The target is a member of the TIGR00725 protein family, and the chain shown here may be only one domain of it.

Target sequence: MKPLIAVCGSDGDDEKLNEKILKLAEEVGAEIAKRGCILICGGRSGVMEAACKGAKREGGTTVGILPFSKSEANPYIDIAIESGLGHFRNYVIVSSADAVIGICGRWGTLNEISTAIILGKPTILIEGSGGVVDDIVHNKLLKGVEGNYHVAQNAKDAVDVAFRFIKDSRGFRD

The binder is a minibinder of 73 residues that lays two helices, helix 1 and helix 2, against the target.

Starting binder sequence: HRKLNKKERKETREQIEVLFEQIREVIKKTAEVDKEIEREGFVSEDDFDKLNLLAEKEDEIGEKVDALRAMLQ

Co-folded model of the target and the binder:
């Protein structure tokens, strides 16, 4: 079964997004696809769309878990799932993922990241990507939660770490 | 209040720290619900309601952080 790597980050209306962050997200998506992994996300715009674009550029498969209508899916989603769960769809994304990568983001992204750590998912945060990711790293928002995350400096590093954890984890599961 | 004086900026940063502590508490409570879900082996209606309420509270506190940060710019 191909690994699922979740990409969590800002929707397109986030004022903190800029071309540097969107290019970072695109590079993460491309690296996920190069590893033969499937990209899973909330299926909307911003970080999610950029990551899907990068994955498609490298011939990858993209899955979007939408809150209600798949008509909201960005144009780079291959498989759009209408969860009907609104914001709770984030639980489906994280619980399905073999690893989670956080980029920038607002408070919904904090929810996804914290859930990932609580559920014991390998979680990688790209430092310097702004938003809630930098708040978690620099302001210790997850201080009281059992579990760890990994800090990466760029797209390739983040995906290399994610893929290594998936390979190690599957050795035990099998 | 487009520009805050030195005292007001300090008070605003202190308020943000209080809000961060509230966010940490919400995340801790969320972890308790997730542990219960693992014990049950499914997401009960009560668990679903609790997780949604906690996510709404997290968003509410987060919006206050965003508003206070805007005042510091």
């Amino acid at each position: 079964m191909k690994p699922l790597i979740a990409v969590c980050g800002s929707d397109g209306d986030d004022e903190k997004l800029n071309e540097k962050i969107l290019k970072l997200a695109e590079e993460v998506g491309a690296e996920i696809a190069k590893r033969g992994c499937i990209l899973i996300c909330g299926g909307r715009s911003g970080v999610m769309e950029a990551a899907c674009k990068g994955a498609k550029r490298e011939g990858g498969t993209t899955v979007g878990i939408l809150p209600f209508s798949k008509s909201e899916a960005n144009p780079y989603i291959d498989i759009a799932i209408e969860s009907g769960l609104g914001h709770f769809r984030n639980y489906v994304i994280v619980s399905s993922a073999d690893a989670v990568i956080g980029i920038c983001g607002r408070w919904g992204t904090l929810n996804e990241i914290s859930t990932a750590i609580i559920l014991g998912k390998p979680t990688i945060l790209i430092e310097g990507s702004g938003g809630v990711v930098d708040d978690i790293v620099h302001n210790k928002l997850l201080k009281g939660v059992e579990g760890n995350y990994h800090v990466a400096q760029n797209a390739k590093d983040a995906v290399d770490v994610a893929f290594r954890f998936i390979k190690d984890s599957r050795g035990f599961r099998d | 209040h487009r520009k805050l004086n030195k005292k007001e900026r300090k008070e605003t940063r202190e308020q943000i720290e209080v809000l961060f502590e509230q966010i940490r508490e919400v995340i801790k409570k969320t972890a308790e619900v997730d542990k219960e879900i693992e014990r049950e082996g499914f997401v009960s209606e009560d668990d679903f309601d609790k997780l949604n309420l906690l996510a709404e509270k997290e968003d509410e506190i987060g919006e206050k952080v965003d508003a206070l940060r805007a005042m510091l710019q």

The site on the target is built mostly from helices: H87 to Y91, W107 to L119 and, further along, D135 and N139. Loop residues L85, G86, K140 to K143 and V145 fill in the edges. It mixes greasy and aromatic side chains (F88, Y91, W107, L110, I118) with polar ones (N111, S114, T115, D135). Every structure and every binding outcome below is computed; none has been measured in a laboratory.

In each trial, an edit is made to the reference, meaning the best design so far. An edited design becomes the new reference only if it is predicted to bind better.

## Trial 1: D66->R

Is it true that the D66->R variant of the binder is predicted to bind the target more poorly than the reference?

Yes, and by a large margin; the starting design stays as the reference. Position 66 is on the binder's helix 2, where the aspartate hydrogen-bonds to the target's W107 and packs against it. With arginine, the model no longer settles on a reliable placement, so no new contacts can be read. A likely reason is that the edit swaps a negative side chain for a longer, positive one at a spot where the aspartate is already well used.

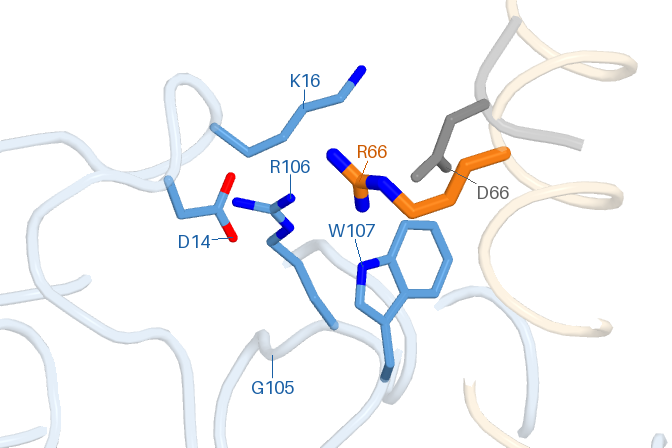
Close-up of D66->R, with the old side chain in gray, the new one in orange and the target's residues, including R106 and W107, in blue. The close-ups each come from a single predicted structure, whose polar contacts are dashed; the discussion ignores those that don't recur across predictions.

## Trial 2: I23->Y

Is the I23->Y variant predicted to be worse at binding the target than the reference?

Yes, it is predicted to be far worse, and the reference is unchanged. I23, on helix 1 of the binder, packs on the target's W107. The tyrosine leaves W107 and instead packs on L110 and L142, with hydrogen bonds to S114 and to the backbone of L110. Nearby, the binder's F20 loses N139, while R24 trades some backbone hydrogen bonds for others. On paper the new contact list looks richer, so the contacts don't explain so large a loss. The lost W107 contact may be part of it.

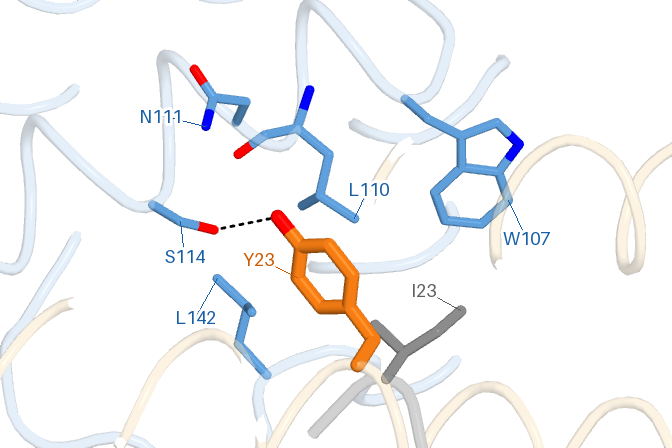
Close-up of I23->Y, with the target's W107, L110, N111, S114 and L142.

## Trial 3: F48->L

Consider F48->L. Is it predicted to raise, lower or preserve binding to the target?

It is predicted to lower it, so the reference stands. F48 sits on the binder's helix 2 and packs on the target's F88. Leucine still packs on F88, and no other contact changes. The difference probably lies in the quality of that one contact: leucine is smaller than phenylalanine and has no aromatic ring to set against F88.

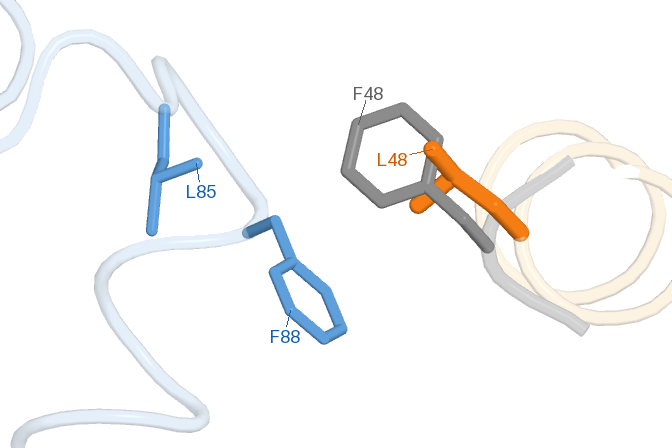
Close-up of F48->L, with the target's L85 and F88.

## Trial 4: F20->G

How would you classify the predicted effect of F20->G on interface affinity: enhancing, neutral or detrimental?

Detrimental, and strongly so; the reference is kept. F20, on helix 1 of the binder, packs on the target's N139 and L141. Glycine has no side chain to replace that ring, and the model finds no dependable pose for the variant. The simplest inference is that the binder needs bulk here.

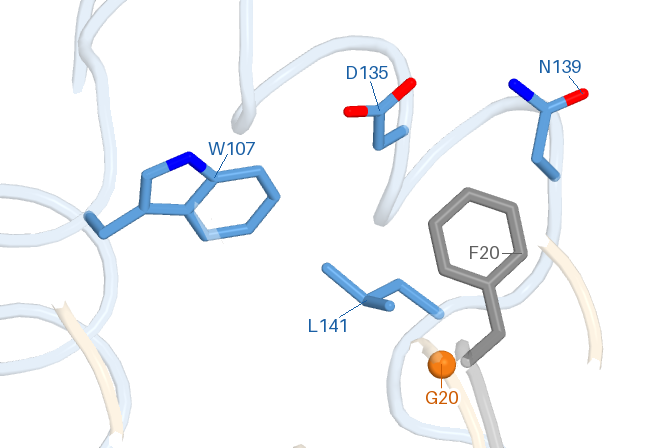
Close-up of F20->G, with the target's W107, D135, N139 and L141.

## Trial 5: L51->S

Is the L51->S variant predicted to gain or lose affinity for the target compared with the reference?

It is predicted to gain affinity, and it becomes the new reference. L51 is on the binder's helix 2, packed on the target's F88 and Y91. Serine keeps F88 but gives up Y91. Across on helix 1, the binder's D34 now packs on Y91 and T115 and hydrogen-bonds to T115, though it leaves I118, and I27 loses S114. The smaller, more polar serine may suit this mixed surroundings better than leucine, with D34 taking up some of the contact.

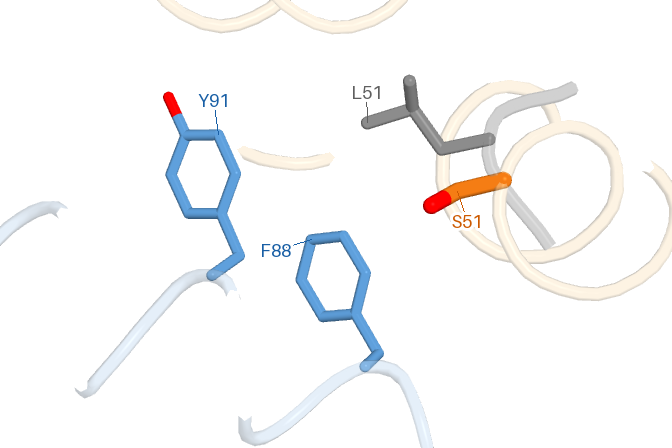
Close-up of L51->S, with the target's F88 and Y91.

## Trial 6: A31->R

Is it true that the A31->R variant is predicted to bind the target more poorly than the reference?

No, binding is predicted to be about the same, and the edit is not carried forward. A31, on helix 1 of the binder, makes a small contact with the target's I118. Arginine keeps that contact, reaches E146 and hydrogen-bonds to its backbone. Meanwhile the binder's I27 loses L110 and L142. These gains and losses may roughly cancel.

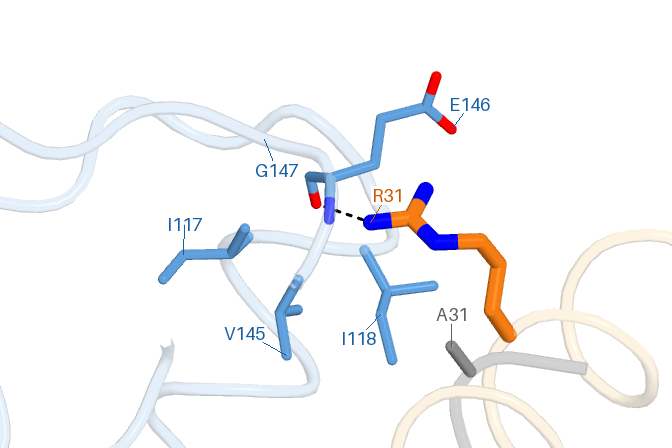
Close-up of A31->R, with the target's I117, I118, V145, E146 and G147.

## Trial 7: I37->G

Is the I37->G variant predicted to be worse at binding the target than the reference?

Yes, far worse, so the reference holds. I37 lies on the binder's helix 1 and packs on two aromatic residues of the target, F88 and Y91. Glycine removes the whole side chain, and the predicted complex loses its well-defined arrangement. The likely cost is the greasy surface that isoleucine offered to those two rings.

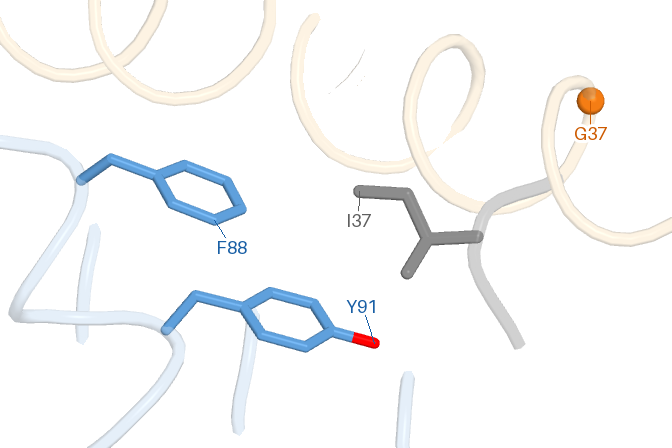
Close-up of I37->G, the variant laid onto the earlier design's pose, with the target's F88 and Y91.

## Trial 8: I27->R

Consider I27->R. Is it predicted to raise, lower or preserve binding to the target?

It is predicted to lower it greatly, and the edit is dropped. I27, on helix 1 of the binder, packs in the reference on the target's L110 and L142, both greasy. With arginine, the model cannot place the binder with any confidence. A long, charged side chain is probably a poor match for a spot lined by leucines.

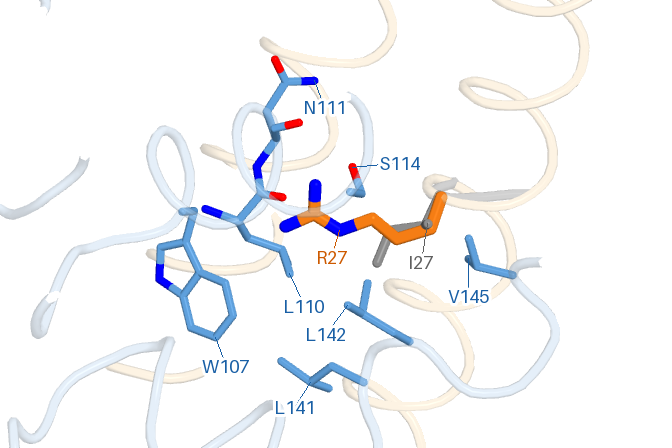
Close-up of I27->R, the variant laid onto the earlier design's pose, with the target's W107, L110, N111, S114, L141, L142 and V145.

## Trial 9: R24->Y

How would you classify the predicted effect of R24->Y on interface affinity: enhancing, neutral or detrimental?

Detrimental, so the reference remains. R24 is on the binder's helix 1, beside a target loop. Its side chain hydrogen-bonds to the backbone of N139 and K140 and packs on L141. Tyrosine packs on K143 and G144 instead and makes none of those hydrogen bonds. Losing them is the likely cost, and D34 of the binder also loses its packing on T115.

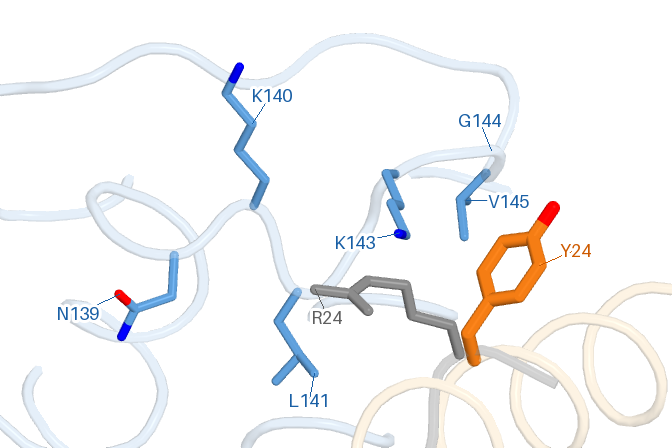
Close-up of R24->Y, with the target's N139, K140, L141, K143, G144 and V145.

## Trial 10: G62->Y with R69->M

Is the variant carrying both G62->Y and R69->M predicted to gain or lose affinity for the target compared with the reference?

It is predicted to lose a great deal of affinity, and neither edit is kept. Both positions are on helix 2 of the binder. G62 makes a hydrogen bond to the target's W107 through its own backbone, and R69 forms a salt bridge with D135. Tyrosine adds bulk at the first position, while methionine, being uncharged, cannot form the salt bridge at the second. Either change could do harm, but the model gives no trustworthy pose, and the trial cannot divide the blame.

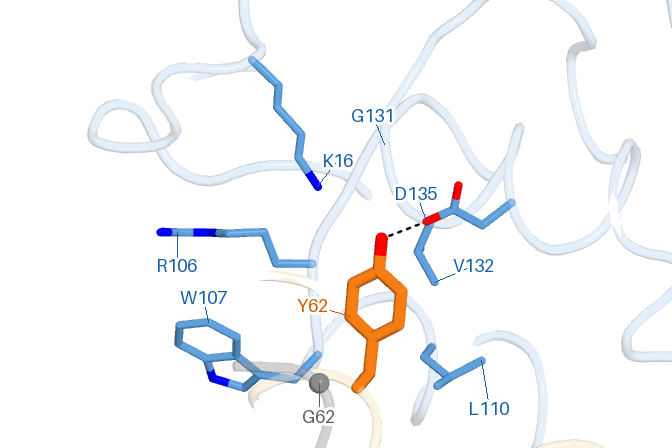
Close-up of G62->Y, with the target's K16, R106, W107, L110, G131, V132 and D135.

## Trial 11: A31->F with S51->I

Is it true that the variant with A31->F and S51->I is predicted to bind the target more poorly than the reference?

Yes, it is predicted to bind worse, and the reference is unchanged. On the binder's helix 1, F31 keeps the alanine's contact with the target's I118 and adds E146. On helix 2, I51 still packs on F88, as the serine does. The clearest loss is at the binder's D34, which gives up Y91 and T115, including its hydrogen bond to T115, and packs on I118 instead. That loss may explain the result, though which edit causes it is not shown.

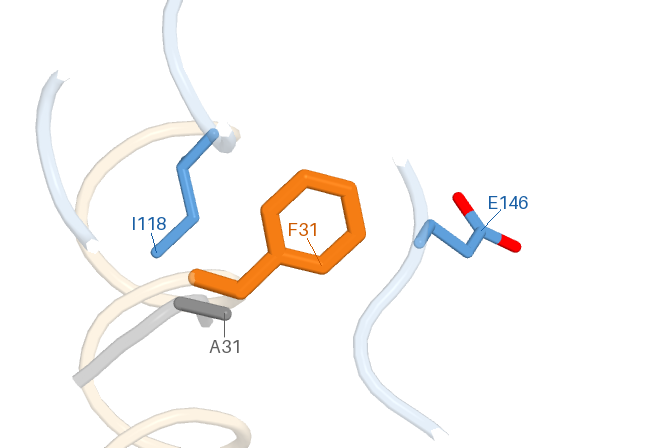
Close-up of A31->F, with the target's I118 and E146.

## Trial 12: F20->W with D34->N

Is the variant with F20->W and D34->N predicted to be worse at binding the target than the reference?

Yes, it is predicted to be worse, and neither edit is carried on. Both positions are on the binder's helix 1. W20 keeps N139 and L141 on the target and adds W107 and D135. N34, however, is left with only slight contact to Y91, T115 and I118, where the aspartate packs on Y91 and T115 and hydrogen-bonds to T115. Asparagine is close in size but lacks the charge, so the weakening at 34 may outweigh the extra packing at 20. The paired edits leave that unproven.

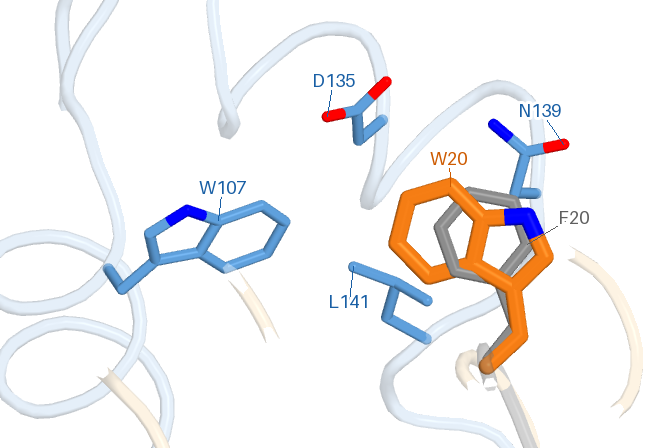
Close-up of F20->W, with the target's W107, D135, N139 and L141.

## Trial 13: E38->K with E58->M

Consider E38->K together with E58->M. Are they predicted to raise, lower or preserve binding to the target?

They are predicted to raise it, and the pair joins the new reference. On the binder's helix 1, K38 packs on the target's L119 just as the glutamate does. On helix 2, E58 packs on L110 and hydrogen-bonds to the backbone of N111; M58 gives up that hydrogen bond but packs on both residues. A greasy methionine plausibly suits L110 better than a charged glutamate. Still, the edits arrive together, and R24 also shifts its hydrogen bonds to the backbone of L141 and K143, so neither edit can claim the gain.

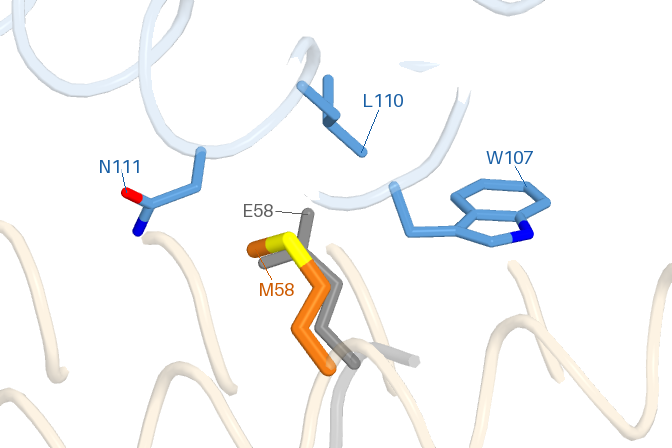
Close-up of E58->M, with the target's W107, L110 and N111.

## Trial 14: K29->G

How would you classify the predicted effect of K29->G on interface affinity: enhancing, neutral or detrimental?

Neutral, so the reference is left as it is. K29 is on helix 1 of the binder but has no lasting contact with the target, and neither does the glycine. With nothing at the interface to lose, a flat result is what one would expect.

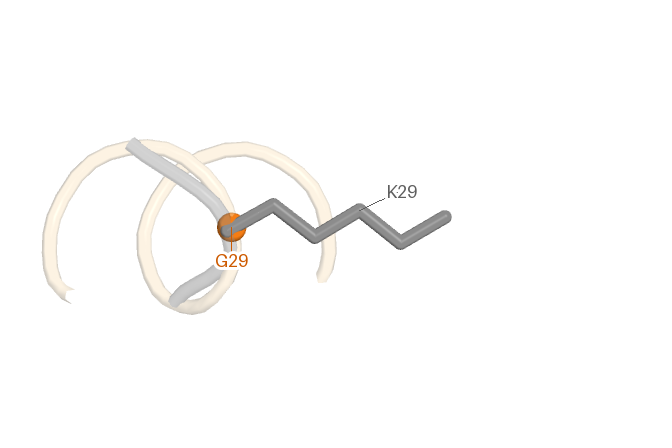
Close-up of K29->G, where no target residue is close enough to be drawn.

## Trial 15: I27->E

Is the I27->E variant predicted to gain or lose affinity for the target compared with the reference?

It is predicted to lose affinity, and the isoleucine stays. In the current reference, I27 on the binder's helix 1 packs on the target's S114 and V145. Glutamate packs on L110 and L142 and hydrogen-bonds to S114, while R24 loses its hydrogen bonds to the backbone of L141 and K143 and gains one to N139. One new hydrogen bond evidently does not make up the difference in the model. As with arginine here, a charge among greasy residues is the likely problem.

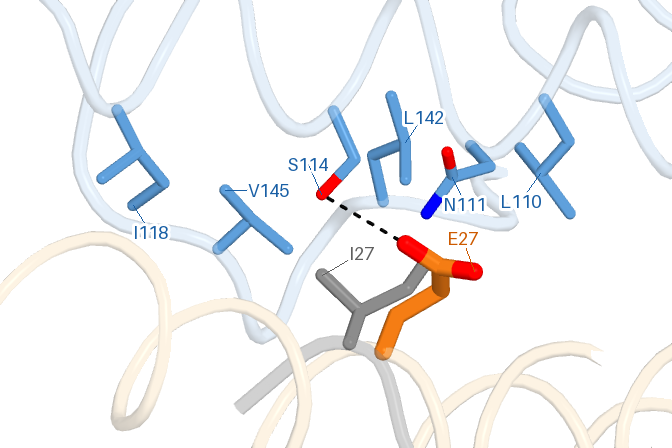
Close-up of I27->E, with the target's L110, N111, S114, I118, L142 and V145.

## Trial 16: I27->P with V65->K

Is it true that the variant with I27->P and V65->K is predicted to bind the target more poorly than the reference?

Yes, much more poorly, and both edits are left behind. I27 on the binder's helix 1 packs on the target's S114 and V145; V65 on helix 2 packs on W107. Proline tends to disrupt a helix, and lysine puts a charge where a greasy side chain meets an aromatic one. Both are plausible causes, but the predicted pose is too uncertain to show contacts, and the trial does not separate them.

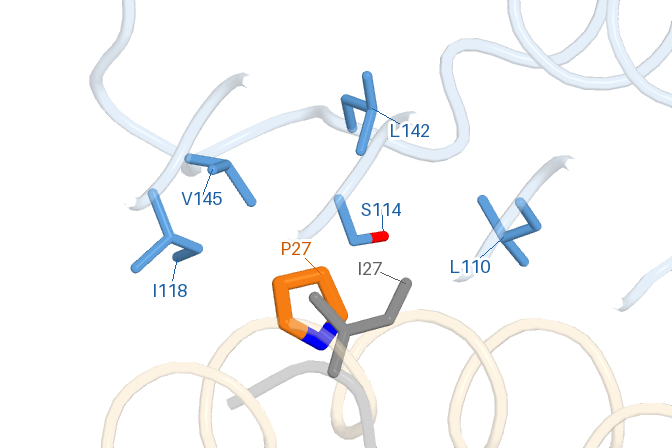
Close-up of I27->P, with the target's L110, S114, I118, L142 and V145.

## Trial 17: E63->V

Is the E63->V variant predicted to be worse at binding the target than the reference?

No, it is predicted to be about equal, and the reference does not change. E63 is on helix 2 of the binder, at the fringe of the interface, where it only grazes the target's W107. Valine does the same. Even a switch from charged to greasy seems to matter little where contact is this slight.

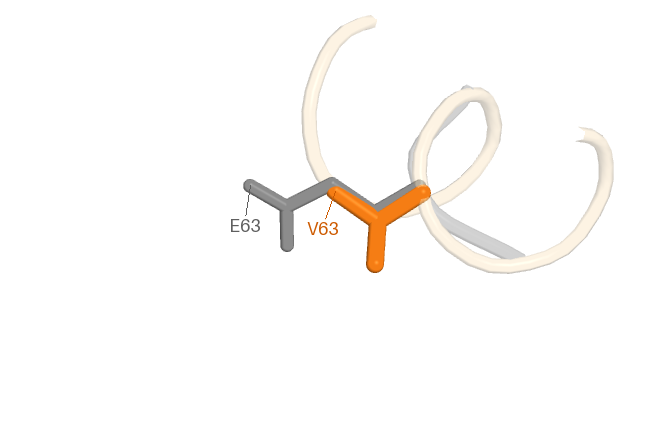
Close-up of E63->V, where no target residue is close enough to be drawn.

## Trial 18: S51->Y

Consider S51->Y. Is it predicted to raise, lower or preserve binding to the target?

It is predicted to raise it, and the edit is carried forward. S51, on the binder's helix 2, packs only on the target's F88. Tyrosine packs on H87, F88 and Y91 and hydrogen-bonds to N111 and T115. The binder's D34 also gains a hydrogen bond to Y91, while I27 moves from V145 to I118. The likely advantage is that tyrosine combines an aromatic ring for the aromatic neighbors with a polar group for N111 and T115.

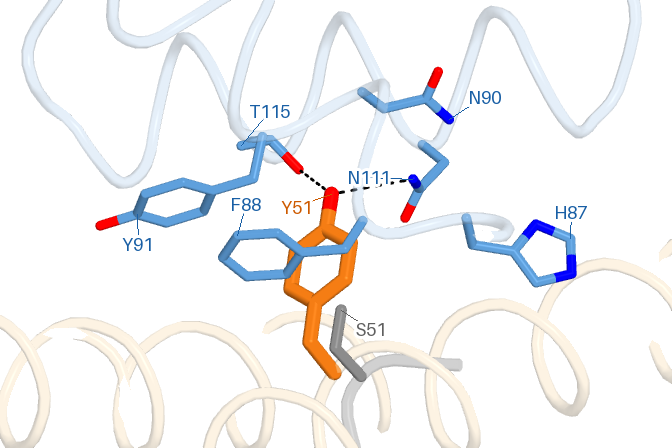
Close-up of S51->Y, with the target's H87, F88, N90, Y91, N111 and T115.

## What this target wants from a binder

The best design overall is the one from trial 18. It differs from the start by L51->Y, E38->K and E58->M, and is predicted to bind far better.

Final binder sequence: HRKLNKKERKETREQIEVLFEQIREVIKKTAEVDKEIKREGFVSEDDFDKYNLLAEKMDEIGEKVDALRAMLQ

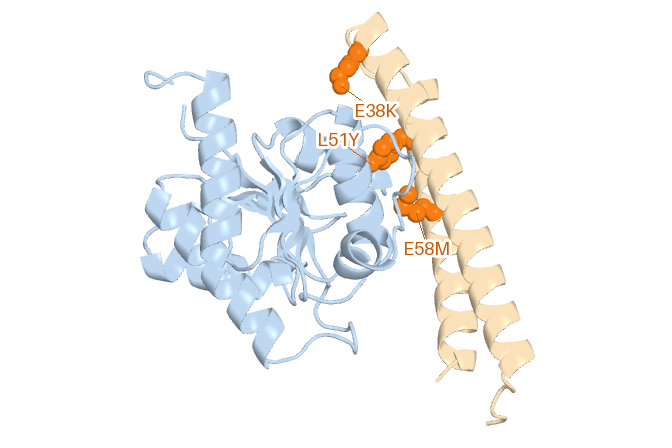
The whole final complex, with the target in pale blue, the binder in pale orange and the side chains that differ from the start as orange spheres.

On helix 1, the predictions favor greasy side chains facing the target's greasy patches. Position 27 wants isoleucine: arginine and glutamate both lose, and proline fails in company with another edit. Isoleucine also serves best at 23 and 37 among the side chains tried. Position 20 needs bulk; phenylalanine works, while tryptophan is tested only alongside D34->N and stays unsettled. Position 24 favors arginine, whose side chain hydrogen-bonds to the backbone of the target's 139 to 143 stretch. Aspartate at 34 looks worth keeping, though its only replacement comes as part of a pair.

On helix 2, position 48 favors phenylalanine against F88. Position 51 rewards a side chain that is both aromatic and polar: tyrosine beats serine, and serine beats leucine. Aspartate at 66 should stay to meet W107. Methionine at 58 and lysine at 38 are favored as a pair, with their separate shares unknown. G62, V65 and R69 make sensible contacts, but their edits are tried only in combinations, so caution is the better guide.

What should be avoided? Chiefly, charge at 27, a reversed charge at 66, and glycine where a large side chain fills the interface. Positions 29 and 63, with little or no contact, tolerate the edits tried, and 31 accepts arginine without gain. A longer contact list is no guarantee either, as I23->Y shows.